# Designing a minibinder against acyl carrier protein

The target is bacterial acyl carrier protein, which carries growing acyl chains between the enzymes of fatty acid synthesis.

Target sequence: MILKKVAEVIVDTAGCKLEDVTPEAELAALGVDSLKAITVLFELEEAFDIEIPNEVIPSIVTVGDIVNKIKEIQG

Starting minibinder, 92 residues: SPELSPELRRAIRSFARAFSEKNPSASEDDVAFVLDHLAERYLRRYRGESRRAREEAREELAELIREIFGPYDGYDAEEFEEILDLIFEQAQ

Predicted structure:
């Protein structure tokens, strides 16, 4: 499951509670600053063997944004 | 994935250490990981491309770096110039 893997990476990177990592949660509210957000995205690129276009990165605000972009890229 | 030159790897690690010392919330390993990844992505996409294409991509990379690192106190675009130059030259 994409959401489950995304949540694991976010918890490992930011140290937030797994229960708080919902699709609606904003990354900033979970303690994920700009550097940690990029770290999370690049870890997920390696985990899913995908490449997230640079121009998409600034538009990612919530956990759900990440999940939806991965689904879109994997097709 | 493309191998980063030894000079580029050294520049990234040196920058990451100095940046993390100035910004304790920015882990040295995270900074190095992000810069390594950006460099590898640039090289994968642009190695051997025209100078014009590589220059345009360099500008886009600089903008992304500003978005990632700009929120930190003491951000200075000039400090990234060596890294950007090394990435650009390796893609030649």
């Amino acid at each position: 499951m994409i959401l489950k893997k995304v949540a694991e990476v976010i918890v490992d990177t930011a140290g937030c509670k797994l229960e708080d990592v919902t699709p609606e949660a904003e990354l900033a509210a979970l303690g994920v600053d700009s550097l940690k957000a990029i770290t999370v995205l690049f870890e997920l690129e390696e985990a899913f063997d995908i490449e997230i276009p640079n121009e998409v990165i600034p538009s990612i605000v919530t956990v759900g944004d990440i999940v939806n972009k991965i689904k879109e890229i994997q097709g | 994935s493309p191998e980063l030159s030894p000079e580029l790897r050294r520049a990234i690690r040196s920058f990451a250490r100095a940046f993390s010392e100035k910004n304790p919330s920015a882990s040295e390993d995270d900074v190095a990981f992000v810069l390594d990844h950006l460099a590898e992505r640039y090289l994968r996409r642009y190695r051997g491309e025209s100078r014009r294409a590589r220059e345009e991509a360099r500008e886009e990379l600089a903008e992304l770096i500003r978005e990632i690192f700009g929120p930190y106190d003491g951000y200075d675009a000039e400090e990234f110039e060596e890294i950007l130059d090394l990435i650009f030259e390796q893609a030649q």

The site is largely helical. Target L35, I38 and F42 offer nonpolar surface, while target E43, E45, E46 and E51 supply negative charge. The binder meets them mainly with helices 2 and 3.

All structures and binding outcomes here are computational estimates, and none has been measured. Each mutant is made from, and compared with, the incumbent, the best design so far. Substitutions are always in the binder.

## Helices 2 and 3 around target F42 and N54

The E7R, R41K mutant is predicted to bind about as well as the starting design, which remains the incumbent. Binder position 7, in helix 1, has no stable contact either way. In helix 2, lysine does what arginine does: it forms a salt bridge with target E45, rests against E51, and hydrogen-bonds to N54 and the I52 backbone. Both side chains are long and positive, which plausibly suits this acidic patch.

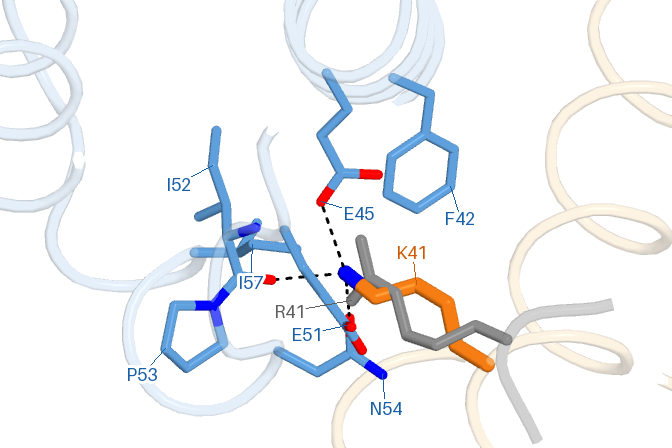
R41K, with the old side chain in gray, the new in orange, and target residues including E45, E51, I52 and N54 in blue. Only one of the repeated predictions is pictured each time, with dashes for its possible hydrogen bonds; some don't hold up in repeat predictions, and the text doesn't count them.

Should L38E be made, recognition of the target is expected to deteriorate, so leucine stays. This helix 2 position still lies against target F42 and gains a hydrogen bond to target N54, but binder R41 loses its packing against target E51. The new bond apparently cannot replace the fit of a branched, nonpolar side chain beside an aromatic ring.

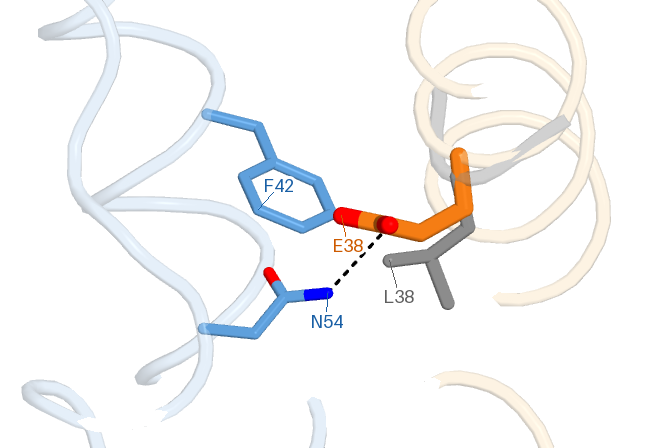
L38E beside target F42 and N54.

Checked in silico, E67L looks like an upgrade, and it becomes the incumbent. Both side chains reach from helix 3 to target P58. Since the partner is unchanged, the likely explanation is that leucine suits proline's nonpolar ring better than a charged glutamate does.

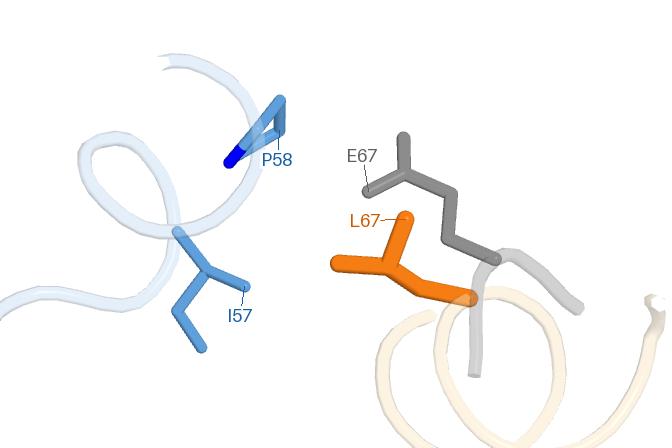
E67L beside target I57 and P58.

For D30S with R41F, both in helix 2, the computed consequence is far worse binding, and neither is kept. Serine touches target L35 but gives up T39. Phenylalanine lies against target E51 and N54 but cannot form the E45 salt bridge. Binder H37 also loses target E46, although binder I68 gains contacts with target S34 and L35. The missing positive charge is a reasonable suspect, but the substitutions are not tested separately.

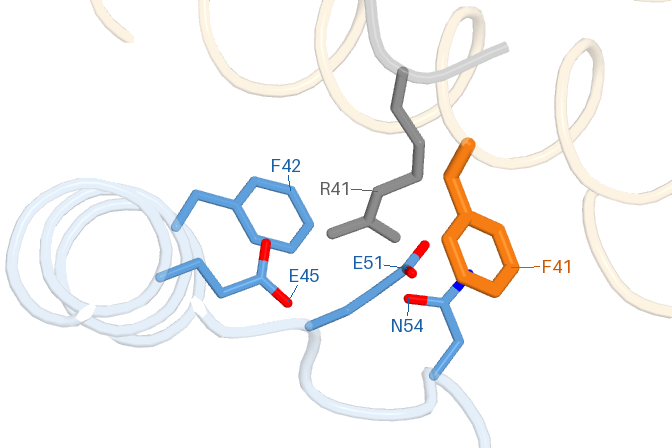
R41F among target F42, E45, E51 and N54.

Under R41K and L64F, predicted affinity moves upward, giving a new incumbent. Lysine keeps the contacts with target E45 and E51 and restores hydrogen bonds to N54 and the I52 backbone, which arginine lacks in the E67L design. In helix 3, phenylalanine keeps target N54 and also reaches nonpolar I57. Binder I68 regains target S34 and L35. Either substitution, or both, could be responsible.

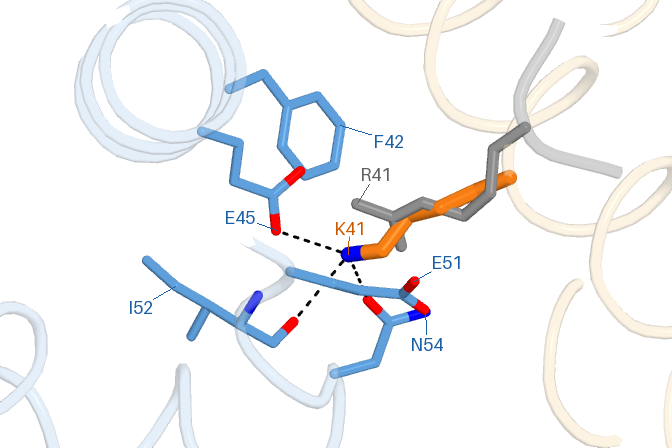
R41K among target F42, E45, E51, I52 and N54.

The modelled effect of F33R, K41Y and F64L together is strongly unfavorable, and the incumbent stands. Binder F33, in helix 2, spreads across target T39, F42, E43 and E46, whereas arginine only grazes T39 and E43. Tyrosine rests on target E51 and N54 without lysine's salt bridge or hydrogen bonds. Leucine retains target N54 and I57. Binder D30 and H37 also lose target T39 and E46 respectively, so the damage seems concentrated along helix 2.

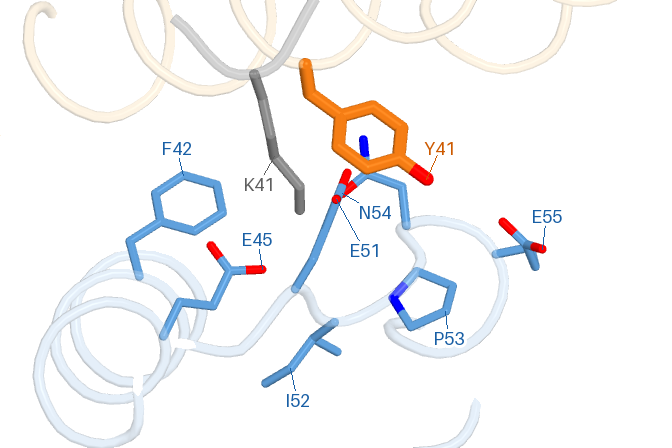
K41Y with target residues including E45, E51, I52 and N54.

## Helix 2, the loop before it, and helix 4

The A26L, R44K mutant is predicted to bind worse and is dropped. In the loop, leucine turns a glancing contact with target L35 into real packing, while position 44 in helix 2 has no stable partner before or after. Binder Y72 gains a hydrogen bond to the target L35 backbone, but binder D30 loses target T39, and binder I68 loses target S34 and L35. A local gain may come at the expense of neighboring contacts.

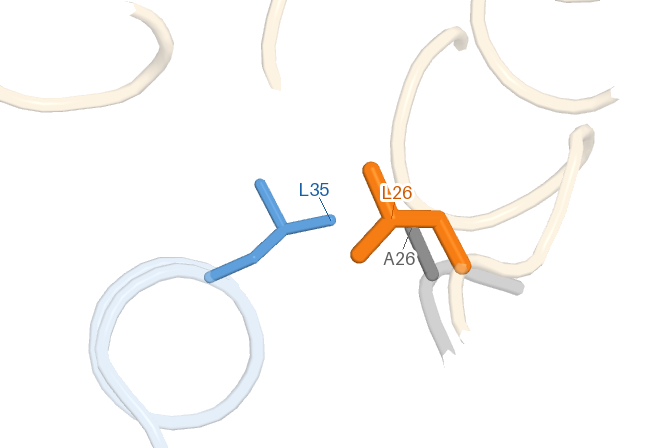
A26L beside target L35.

With L38M, recognition is expected to deteriorate, so leucine again stays. Methionine still meets target F42, and binder D30 even gains a salt bridge with target K36, so the contacts do not explain the decline. Taken with L38E, it suggests that leucine's shape matters as well as its nonpolar character.

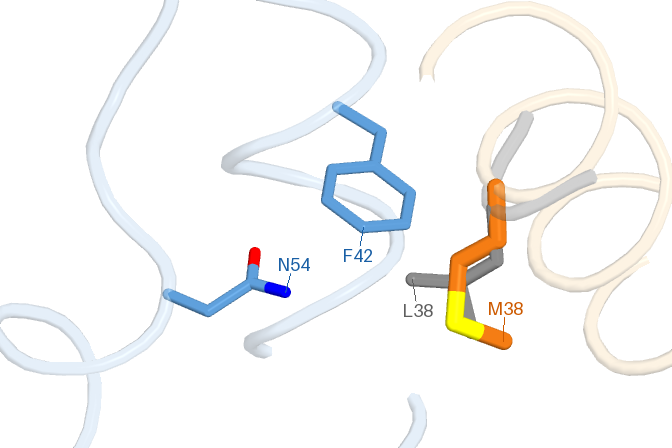
L38M beside target F42 and N54.

In silico, F33M with K41H looks like a large downgrade and is discarded. Methionine holds target T39 and F42 but not E43 or E46. Histidine offers a hydrogen bond to target E51 in place of lysine's whole network, and binder H37 loses target E46. Histidine is shorter than lysine and usually neutral, which probably makes it a poor partner for target E45, though the lost ring at binder position 33 may matter too.

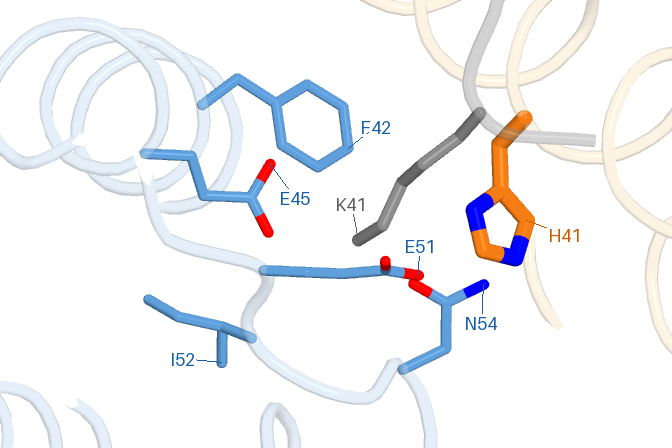
K41H among target F42, E45, E51, I52 and N54.

The predicted consequence of E79A is that binding worsens, so glutamate is retained. Neither side chain at this helix 4 position has a lasting target contact, yet binder I68 loses its backbone hydrogen bond to target S34 and its packing against L35. The effect seems indirect, and its route is unclear.

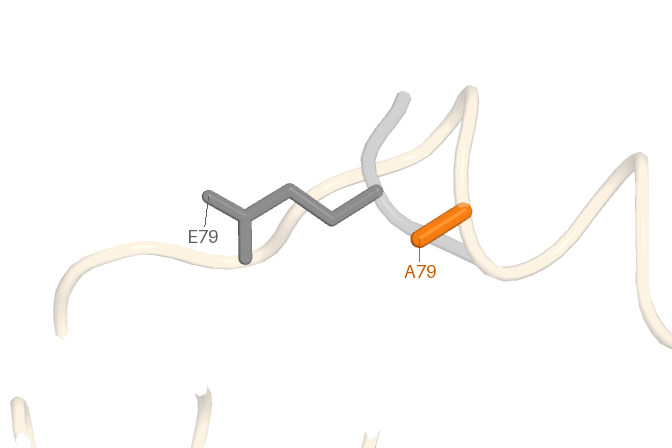
E79A, with no target residue near enough to draw.

Under V31F, V34I and H37N, computed affinity falls steeply, and all three helix 2 substitutions are rejected. Phenylalanine sits more fully against target L35, but isoleucine loses T39 while keeping L35, I38 and F42. Asparagine keeps target F42 but lacks histidine's hydrogen bonds to E45 and E46. Binder D30, F33 and I68 also shed contacts. Added bulk may unseat the helix, or the lost hydrogen bonds may dominate.

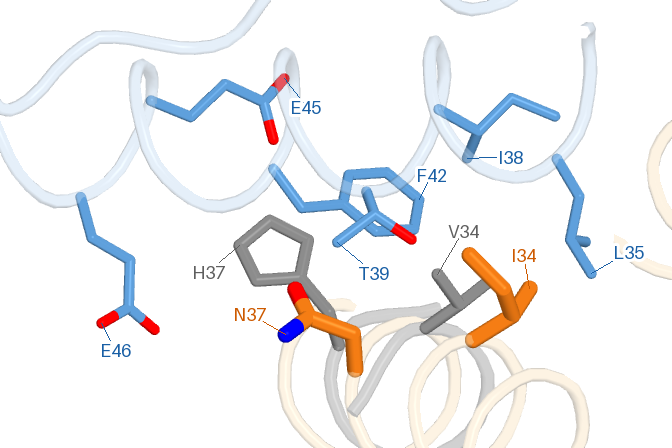
V34I and H37N with target L35, I38, T39, F42, E45 and E46.

The modelled effect of S27P is neutral, leaving the incumbent in place. Serine and proline both merely brush target L35 from the loop, so there is probably little to gain or lose.

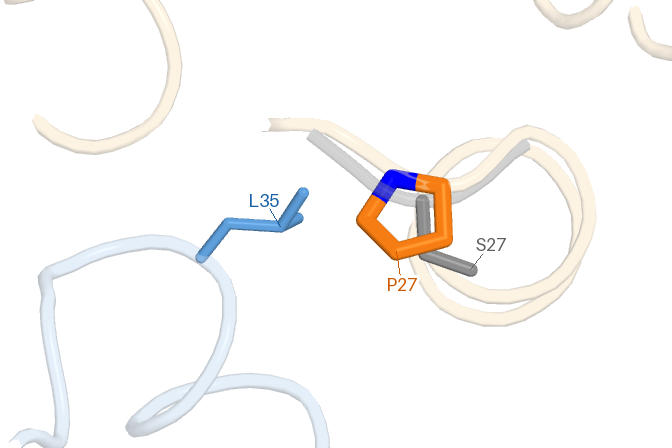
S27P beside target L35.

## The patch around target L35 and K36

The D30M, I68T, F88M mutant is predicted to bind better and becomes the incumbent. Binder M30 keeps target L35 and T39 and adds K36, perhaps by lying along that lysine's hydrocarbon stem. In helix 3, the smaller threonine preserves packing against target L35 and I38 and the backbone hydrogen bond to S34. Position 88, in helix 4, has no stable target contact either way. Elsewhere, binder F64 now reaches target I38 and F42, binder Y42 loses a hydrogen bond to target N54, and binder E60 no longer sits near the like-charged target E55. This suggests snugger nonpolar packing, but no single substitution can take the credit.

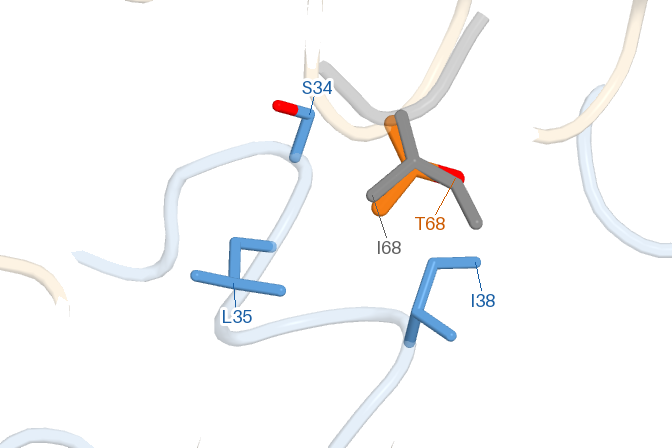
I68T beside target S34, L35 and I38.

Should S25D, Y42F and D73E be made, recognition is expected to continue much as before, and they are not carried forward. The new loop aspartate only skims target K36, apparently too lightly for the opposite charges to help. Binder positions 42, in helix 2, and 73, in a loop, have no lasting target contact before or after.

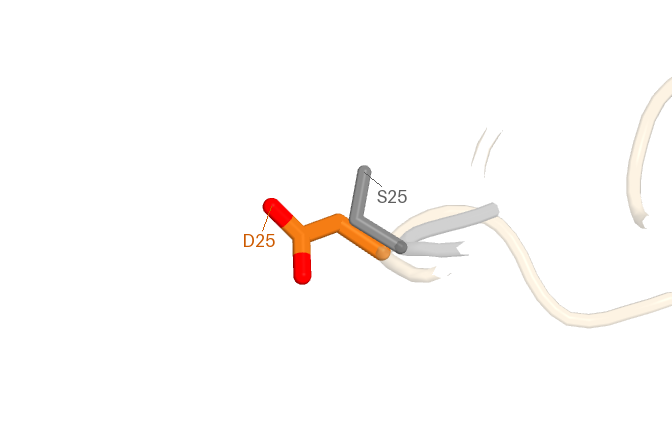
S25D, with no target residue near enough to draw.

## Helix 1, other outlying positions and the acidic patch

Checked in silico, S14A looks like a wash, so serine stays. Neither side chain engages the target from helix 1, which fits the unchanged result.

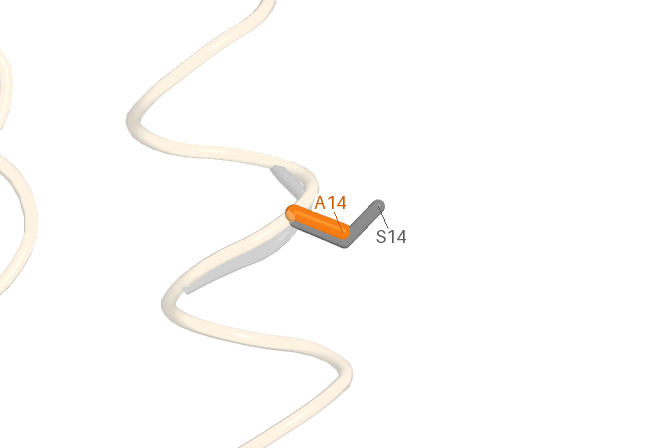
S14A, with no target residue within drawing range.

For K41R, the computed consequence is worse binding, and lysine is kept. Arginine preserves the target E45 salt bridge and the hydrogen bonds to I52 and N54, and adds a salt bridge with E51. However, it loses lysine's packing against target F42 and E45. In this incumbent, close fit may count for more than another charge pair. The two residues look equivalent in the earlier mutant carrying E7R, so the preference may depend on context.

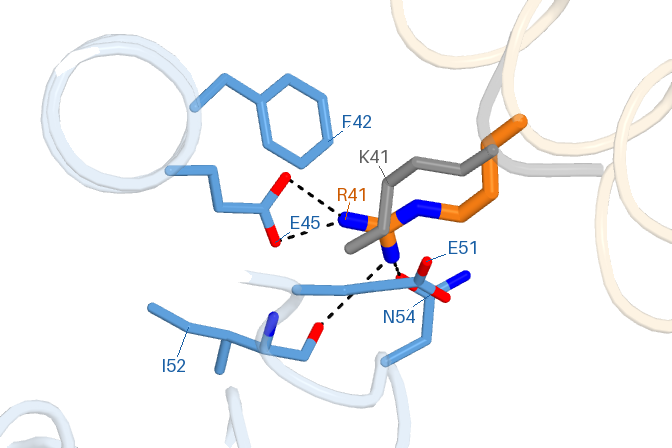
K41R among target F42, E45, E51, I52 and N54.

Under F19L and E59R, predicted affinity moves downward, and both are set aside. These positions, in helices 1 and 3, make no stable target contact in either form, but binder K41 loses its packing against target F42. A shift within the binder is possible, though the contacts do not establish a cause.

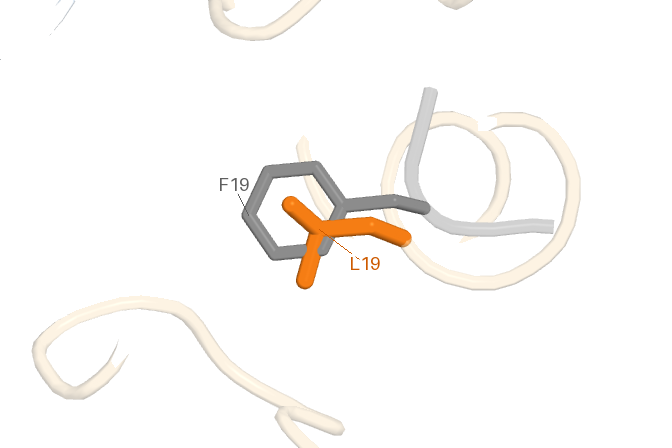
F19L, with no target residue near enough to draw.

The modelled effect of K22A, S27P and Q90E is neutral, and the incumbent is unchanged. They sit in helix 1, a loop and helix 4 respectively, and neither the old nor the new side chains hold on to the target.

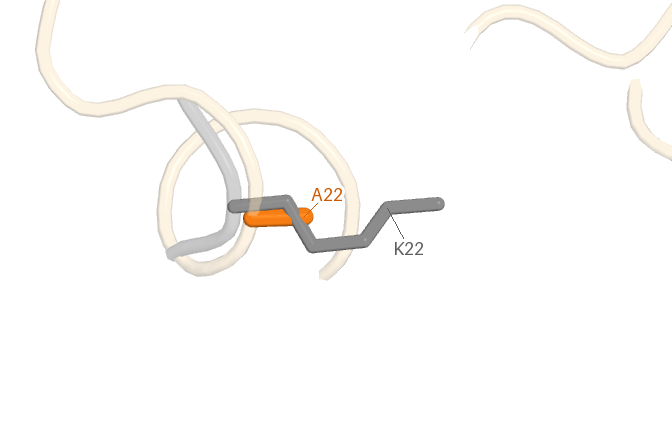
K22A, with no target residue within drawing range.

## The whole interface

The best design carries D30M, R41K, L64F, E67L, I68T and F88M. It is predicted to bind far better than the starting design, and its interface is modelled with confidence.

Final sequence: SPELSPELRRAIRSFARAFSEKNPSASEDMVAFVLDHLAEKYLRRYRGESRRAREEAREELAEFIRLTFGPYDGYDAEEFEEILDLIMEQAQ

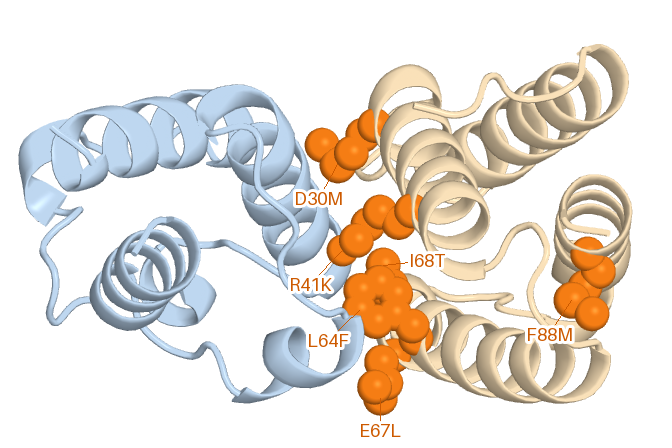
The final complex, with the target in pale blue, the binder in pale orange, and side chains that differ from the start as orange spheres.

The predictions favor close, mostly nonpolar coverage of target L35, I38, T39 and F42. Binder helix 2 supplies it through flexible M30, aromatic F33, compact V34 and branched L38, and helix 3 through F64, T68 and F69. Binder T68 and Y72 add hydrogen bonds to target S34 and D33. Leucine is favored over glutamate at binder position 67, although its contact with target P58 is not a stable feature of the final model.

For the target's acidic patch, the predictions favor hydrogen-bond donors and positive charge: binder H37 for target E45 and E46, binder K41 for target E45, I52 and N54, and binder R44 and R45 for target E51.

They disfavor glutamate or methionine at binder position 38 and, in the final setting, arginine at 41. The largest predicted losses come from combinations that remove the positive charge at 41 or replace F33 or H37. Distant substitutions such as E79A can also cost predicted binding, and a new contact should always be weighed against those lost elsewhere.